Sequence variants of a nanobody designed against TsaB

The target was the tRNA threonylcarbamoyladenosine biosynthesis protein TsaB from Aquisalimonas.

Target sequence: MLALDAVTDACSVAVHDGDRVFCRFAVMPRQHAARMLPLIDEVLEEAGLVAADLGAVAWGHGPGAFTGVRIAAGVVQGIAWSRELPVVGVSTLAALAQGAYRRHGVRTVWSALDARMGEVYWGGYVLEEGADVMVAAVPDCVGDPAQVPVSRALADAAGIGTGWQAYRQALTERVGSPALVDGEALPDARDMLPLARHALRAGQWTTARDAAPVYLRDRVTG

Starting nanobody, numbered sequentially along the chain: DVQLVESGGGLVQAGGSLRLSCAASGFNSLIILEYWGRQAPGKGREWVSGIIPTLNFTNYASSVKGRFTISRDNAKNTLYLQMNNLKPEDTALYYCATLAVPVDNYDGLYDYWGQGTQVTVSS

Predicted starting complex, target first:
């Protein structure tokens, strides 16, 4: 399975060969289109694989930067099209939460990405026992940090993502002060692998033709 | 601006061969993938074959696999489709397309399409 993400300033790719994970992660603002295909080639070479060996593709389908999500969608379509590979769109906010579980062992997460213009991408995630994957308890949304949805199930949640750096006071006033805050965390394609494998086992996948970005904010101005 | 110009179409008998060419010009863009599509009269667009040069990867629709070969000449900036063992059902307007990101524009991913070249396969 190949996973890829470009919806933040980071560009990341990861491959699971059935046994091991090979990954690349780099913070490269405005270089996602130039760097994603070379990074895919590097992880495939390290794994001793070629693109033809892939059995599925996972991608960060948003929320996130409009251009980065479109680049990721185009790359997914190019790889998966004619082979009719299963494609799994992964929430960028879910990937943040999964990364926090991997790094810190946290079991509940308020994922927040800075959406610019005084808004935040927001979602609440809880660990599903036995599967060891983060699942949404509060669906992904966009809005005013002072008015984000809350849940009692997330009273002890860690605060993860750039939204916590940008809007810490407003989020703290809204949902309390988390014991752990990582405002520099970015989504990583490596953390999409367990989420996508879980979705595949549940029959939650599409073809490349049906892969679509998740746009939480309307960007019709132009 | 980007222009894609197809050539090499024509009338051919069943079992014959044609080689289509797609010359690209005016590109100030990073190419993600390049492909051939076709549209038969009264039918929707059908994807035929694609190439991702960075991954050394080619793809074919099941209807053309084993008969058609996609290739690229980087020196000429030209995409090719070698079509062998042509069938009447291959009759269509064939067009090349590219999925690209402009190097000076953050508006995202663009599909650029040529005008097409007619391929007609007689019984």
């Amino acid at each position: 399975m190949l996973a890829l993400d470009a919806v933040t300033d980071a560009c990341s790719v990861a491959v699971h060969d059935g046994d091991r994970v090979f990954c690349r992660f780099a913070v490269m603002p405005r270089q996602h289109a130039a760097r994603m295909l070379p990074l895919i080639d590097e992880v495939l070479e390290e794994a001793g694989l070629v693109a033809a060996d892939l059995g599925a593709v996972a991608w960060g389908h948003g929320p996130g930067a409009f251009t980065g999500v479109r680049i990721a969608a185009g790359v997914v379509q190019g790889i998966a099209w004619s082979r009719e590979l299963p494609v799994v769109g992964v929430s960028t906010l879910a990937a943040l939460a999964q990364g926090a579980y991997r790094r810190h062992g946290v079991r509940t997460v308020w994922s927040a990405l800075d959406a610019r213009m005084g808004e935040v991408y927001w979602g609440g995630y809880v660990l599903e026992e036995g599967a060891d994957v983060m699942v949404a308890a509060v669906p992904d949304c966009v809005g005013d940090p002072a008015q984000v949805p809350v849940s009692r199930a997330l009273a002890d949640a860690a605060g993860i993502g750039t939204g916590w750096q940008a809007y810490r006071q407003a989020l703290t006033e809204r949902v309390g002060s988390p014991a752990l805050v990582d405002g520099e965390a970015l989504p990583d394609a490596r953390d999409m692998l367990p989420l996508a494998r879980h979705a595949l086992r549940a029959g939650q996948w599409t073809t490349a033709r049906d892969a679509a970005p998740v746009y939480l904010r309307d960007r019709v101005t132009g | 601006d980007v222009q894609l110009v197809e050539s090499g179409g024509g009338l051919v008998q069943a079992g014959g061969s044609l080689r289509l060419s797609c010359a690209a010009s005016g590109f100030n863009s990073l190419i993600i993938l390049e492909y051939w599509g076709r549209q038969a009269p009264g039918k929707g667009r059908e994807w035929v074959s694609g190439i991702i040069p960075t991954l050394n990867f080619t793809n074919y629709a099941s209807s053309v696999k084993g008969r058609f070969t996609i290739s690229r000449d980087n020196a000429k900036n030209t995409l090719y489709l070698q079509m062998n063992n042509l069938k009447p059902e291959d009759t269509a307007l064939y067009y090349c397309a590219t999925l690209a990101v402009p190097v000076d524009n953050y508006d995202g991913l663009y599909d650029y399409w040529g005008q097409g070249t007619q391929v007609t396969v007689s019984s």

All structures and all effects of mutations were inferred from computational predictions, and none was measured.

Trial 1 introduced L55Y in CDR2 of the binder, where the leucine lay against target helix residues L37, I40, D41 and I79. The predicted binding outlook was strongly negative, and the starting design remained the baseline. The variant could not be placed on the target with confidence, so its contacts were unknown. The larger, more rigid tyrosine may not have fitted this mostly aliphatic site.

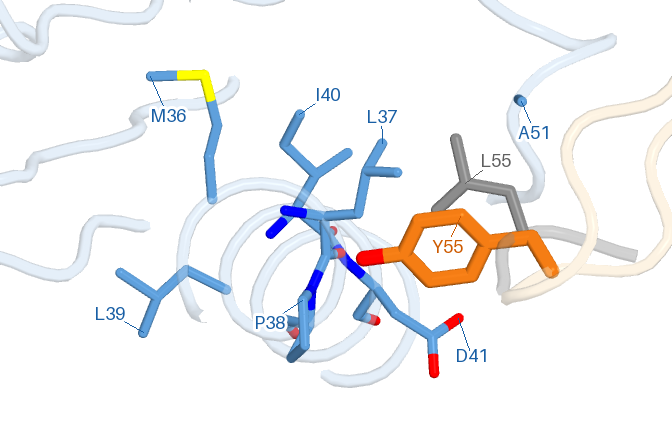
L55Y overlaid on the earlier pose, with the old side chain in gray, the new one in orange and target residues, including L37, I40 and D41, in blue. These views use one predicted model apiece and draw its polar contacts as dashes; the text follows the consensus of the predictions, so the two can differ.

Trial 2 tested G108L in CDR3, at a glycine that only grazed target T67. The variant was predicted to rank alongside the baseline and was not kept. The pose shifted and binder D107 came against target R30, but the leucine still made only marginal contact with T67, suggesting that the added side chain found little to bury itself against.

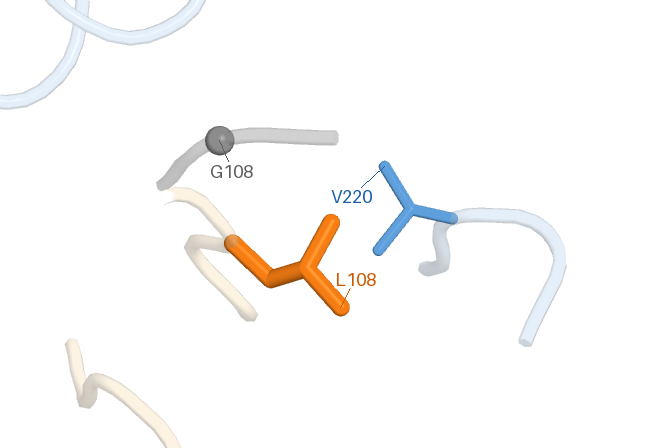
G108L near target V220, with the earlier binder overlaid on the new pose.

Trial 3 made L30Y in CDR1, where the leucine rested on target A33 and A34. The prediction was that this mutation would improve binding, and it entered the baseline. The tyrosine contacted the same two alanines, while binder V101 gained a contact with target I71. A broad ring may cover the shallow helix surface left by small alanine side chains better than leucine does.

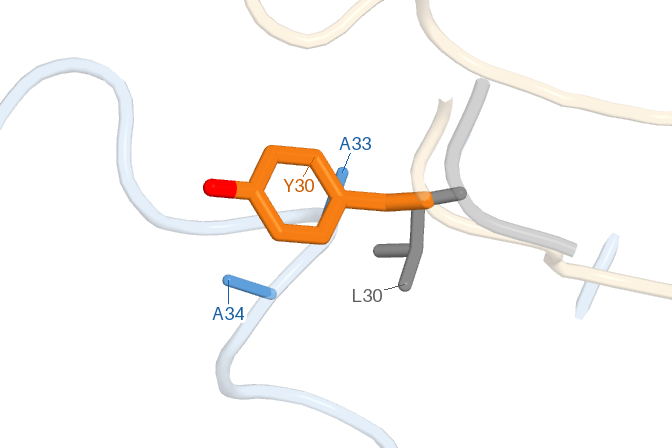
L30Y beside target A33 and A34.

Trial 4 placed L55F in CDR2, replacing the leucine that touched target L37, I40, D41 and I79. Predicted affinity went down, and leucine was retained. The phenylalanine kept three of these partners but lost I79. Elsewhere the binder gained contacts with target H32, S82 and L216 and lost others with P38, G74 and G78, which suggested that accommodating the ring disturbed the surrounding fit.

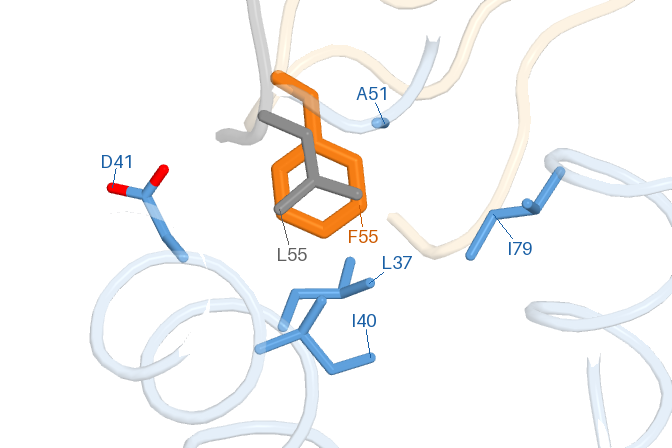
L55F among target L37, I40, D41, A51 and I79.

Trial 5 examined L33Q in CDR1, at a leucine lying against target G78. The computed outlook for binding was positive, and the baseline became L30Y/L33Q. The glutamine contacted target G74 and G78 and formed hydrogen bonds to Q77 and the G74 backbone. Binder I32 also reached target G74, binder L55 reached target A51, and binder Y106 formed a hydrogen bond to target H32. Glycines leave a helix backbone accessible, which probably let an amide make a polar interaction unavailable to leucine.

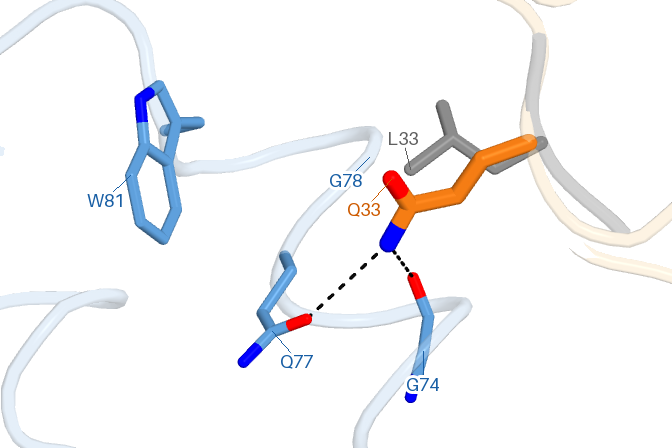
L33Q with target G74, Q77, G78 and W81.

Trial 6 introduced Y106S in CDR3, where the tyrosine contacted target R30, T67 and I71 and was hydrogen-bonded to H32. In predicted binding the variant ranked below the baseline, and it was set aside. The serine only brushed R30 and T67, and binder I32 and L55 lost their contacts with target A33 and A51, respectively. Although serine kept a hydroxyl, it was presumably too short to span this site.

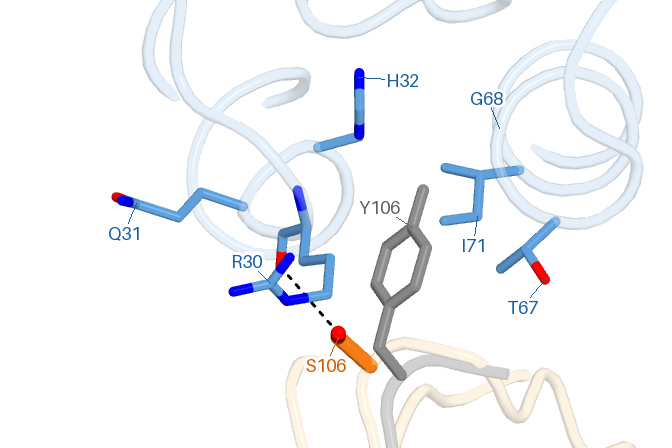
Y106S with target residues including R30, H32, T67 and I71.

Trial 7 tested T54K in CDR2, at a threonine that sat against target L37 and P38. Binding was expected to be compromised by this mutation, so threonine stayed. The lysine touched the same two residues, and the contacts did not explain the decline.

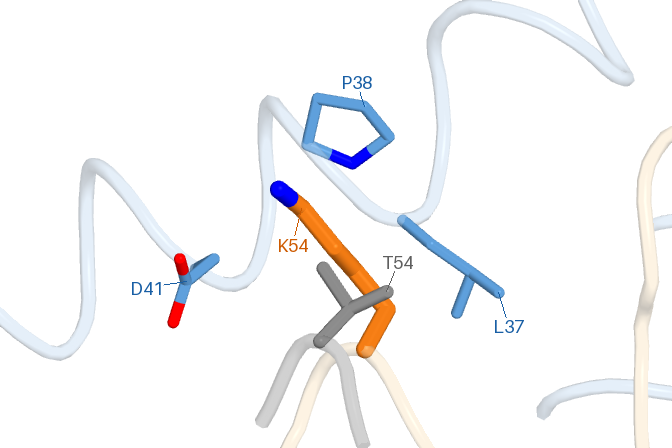
T54K beside target L37, P38 and D41.

Trial 8 applied L55F to the L30Y/L33Q baseline, in which the leucine touched target A51 as well as L37, I40, D41 and I79. Predicted affinity fell sharply, and the baseline was unchanged. The phenylalanine reached neither A51 nor I79. The penalty may have exceeded that in trial 4 because the leucine now had a more complete fit to lose.

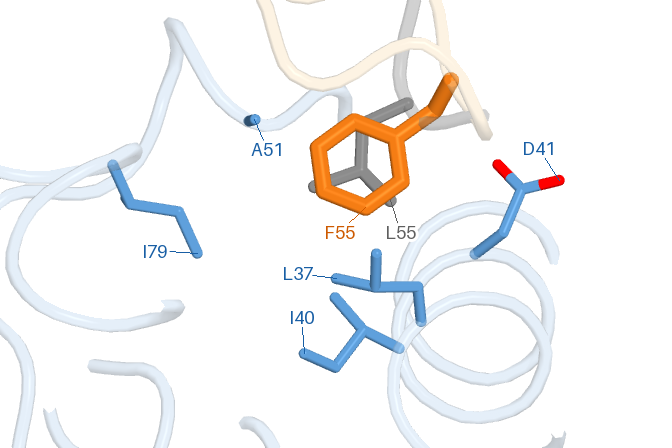
L55F in the L30Y/L33Q background, with target L37, I40, D41, A51 and I79.

Trial 9 made Q33N in CDR1, shortening the glutamine that lay on target G74 and G78 and was hydrogen-bonded to Q77 and the G74 backbone. The modelled binding outlook was favorable, and asparagine was carried forward with Y30. It kept only the hydrogen bond to the G74 backbone, so the contacts alone did not account for the gain. One possibility was that the shorter amide made this bond with less strain or less loss of flexibility.

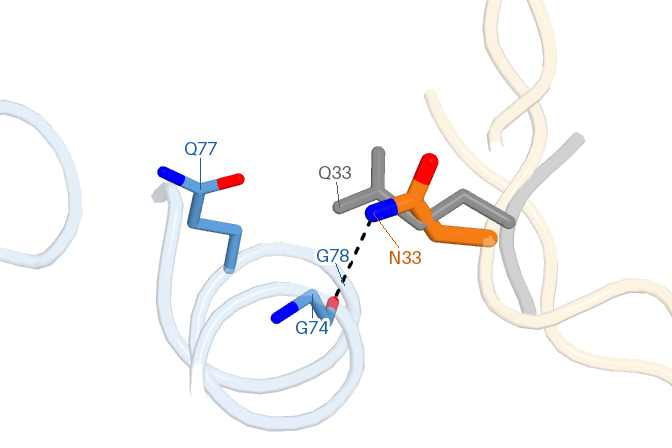
Q33N with target G74, Q77 and G78.

Trial 10 examined L109E in CDR3, where the leucine leaned on target R70 and I71. The variant was computed to rank below the baseline as a binder and was dropped. The glutamate found no stable partner on the target, despite the nearby arginine. Binder Y110 gained contact with R70, but binder Y106 lost target H32 and binder D107 lost its salt bridge to target R30. The leucine's nonpolar packing had probably helped to hold this stretch of the loop in place.

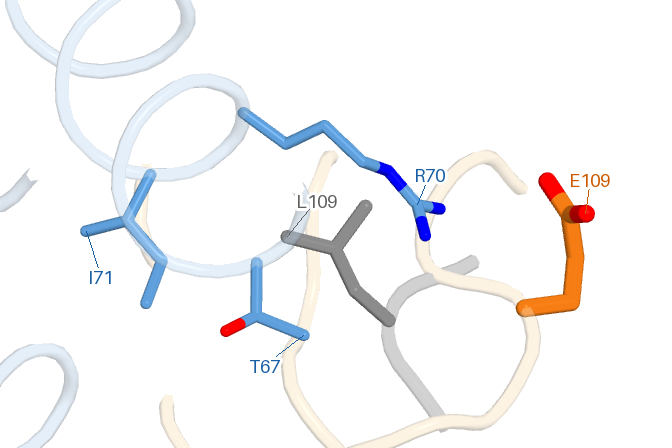
L109E near target T67, R70 and I71.

Trial 11 introduced Y106F, removing the hydroxyl from the CDR3 tyrosine that touched target R30, H32, T67 and I71 and formed a hydrogen bond with H32. The prediction indicated that binding would be impaired, and tyrosine was kept. The phenylalanine contacted only R30. Binder D107 now bonded to target T67 through its backbone instead of its side chain, and binder L109 lost target I71. The hydroxyl therefore appeared to anchor the ring where it could reach its other partners.

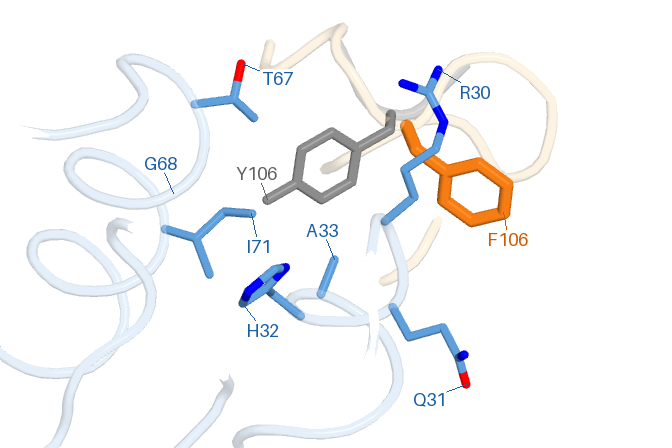
Y106F with target residues including R30, H32, T67 and I71.

Trial 12 tested Y106E at the same tyrosine, which spanned target R30, H32, T67 and I71. Predicted affinity decreased, and the mutation was not adopted. The glutamate touched only R30, with no salt bridge seen, and binder D107 again switched to a backbone hydrogen bond with target T67. A flexible acid apparently could not replace the combination of ring and hydroxyl.

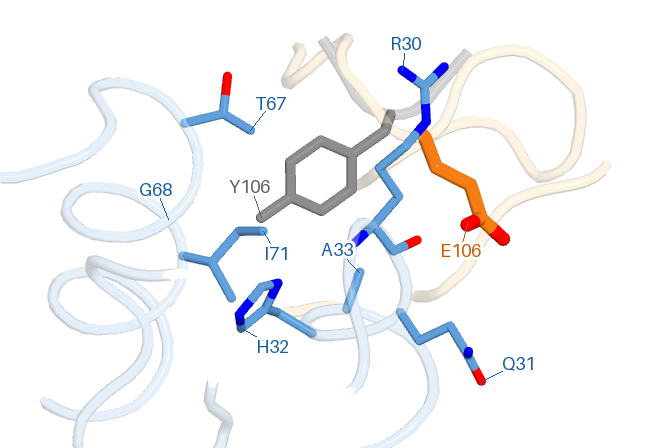
Y106E with target residues including R30, H32, T67 and I71.

Trial 13 made I52A in CDR2, at an isoleucine in contact with target L37, G78 and I79. The predicted outlook for binding was much poorer, and isoleucine remained. The alanine had no persistent contact with the target. Binder L55 and Y106 lost packing against target A51 and H32, respectively, while framework residues W47 and N59 gained contacts with target S82. The truncation probably left a gap in the hydrophobic center of the interface.

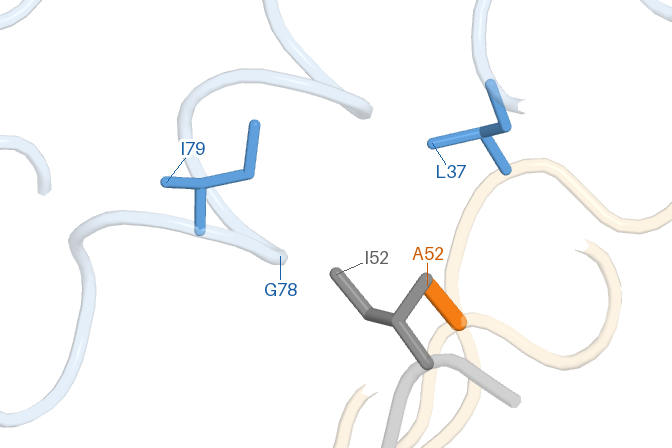
I52A with target L37, G78 and I79.

Trial 14 placed L55D in CDR2, where the leucine was surrounded by target L37, I40, D41, A51 and I79. The variant was predicted to rank far below the baseline and was discarded. The aspartate made only a glancing contact with D41. Binder P53 picked up target L37, but binder I52 and T54 lost it, and T54 also lost target P38. A short carboxylate was probably costly to bury among nonpolar residues and may have been repelled by D41.

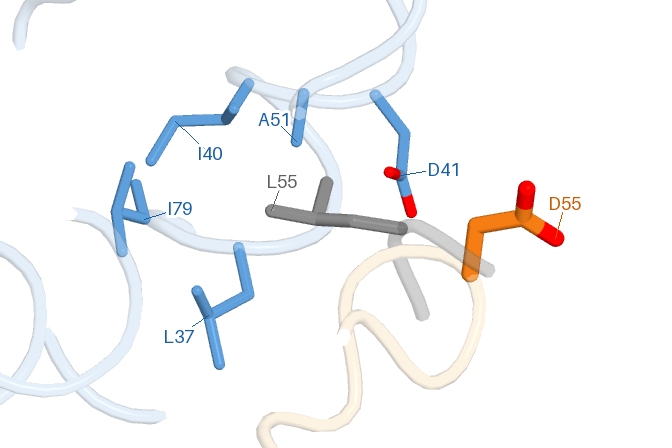
L55D among target L37, I40, D41, A51 and I79.

The best design overall carried L30Y/L33N relative to the start. It ranked far above the starting nanobody in predicted binding, and its interface was modelled with confidence.

Final sequence: DVQLVESGGGLVQAGGSLRLSCAASGFNSYIINEYWGRQAPGKGREWVSGIIPTLNFTNYASSVKGRFTISRDNAKNTLYLQMNNLKPEDTALYYCATLAVPVDNYDGLYDYWGQGTQVTVSS

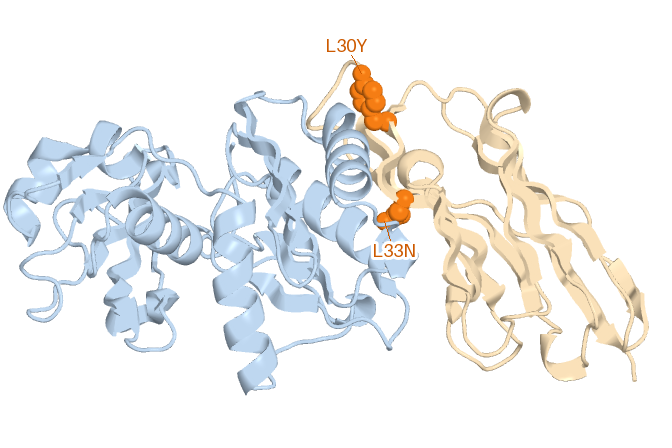
The final complex, with the target in pale blue, the binder in pale orange and the side chains of binder Y30 and N33 as orange spheres.

Taken together, the predictions favored branched aliphatic side chains at binder positions 52 and 55, against the target patch around L37 and I79. In CDR1 they preferred tyrosine at position 30, over target A33 and A34, and an amide at position 33 bonded to the target G74 backbone, with asparagine ahead of glutamine. In CDR3 they favored tyrosine at 106, supplying both a ring and a hydrogen bond to target H32, and leucine at 109 against target R70 and I71. Binder I32, W47, F57, V101 and D107 also formed part of the modelled interface but were not varied, while leucine at 108 offered no evident advantage over glycine. The changes most strongly disfavored were truncation at position 52 and an aromatic or acidic residue at 55, followed by lysine at 54, glutamate at 109, and serine, phenylalanine or glutamate at 106.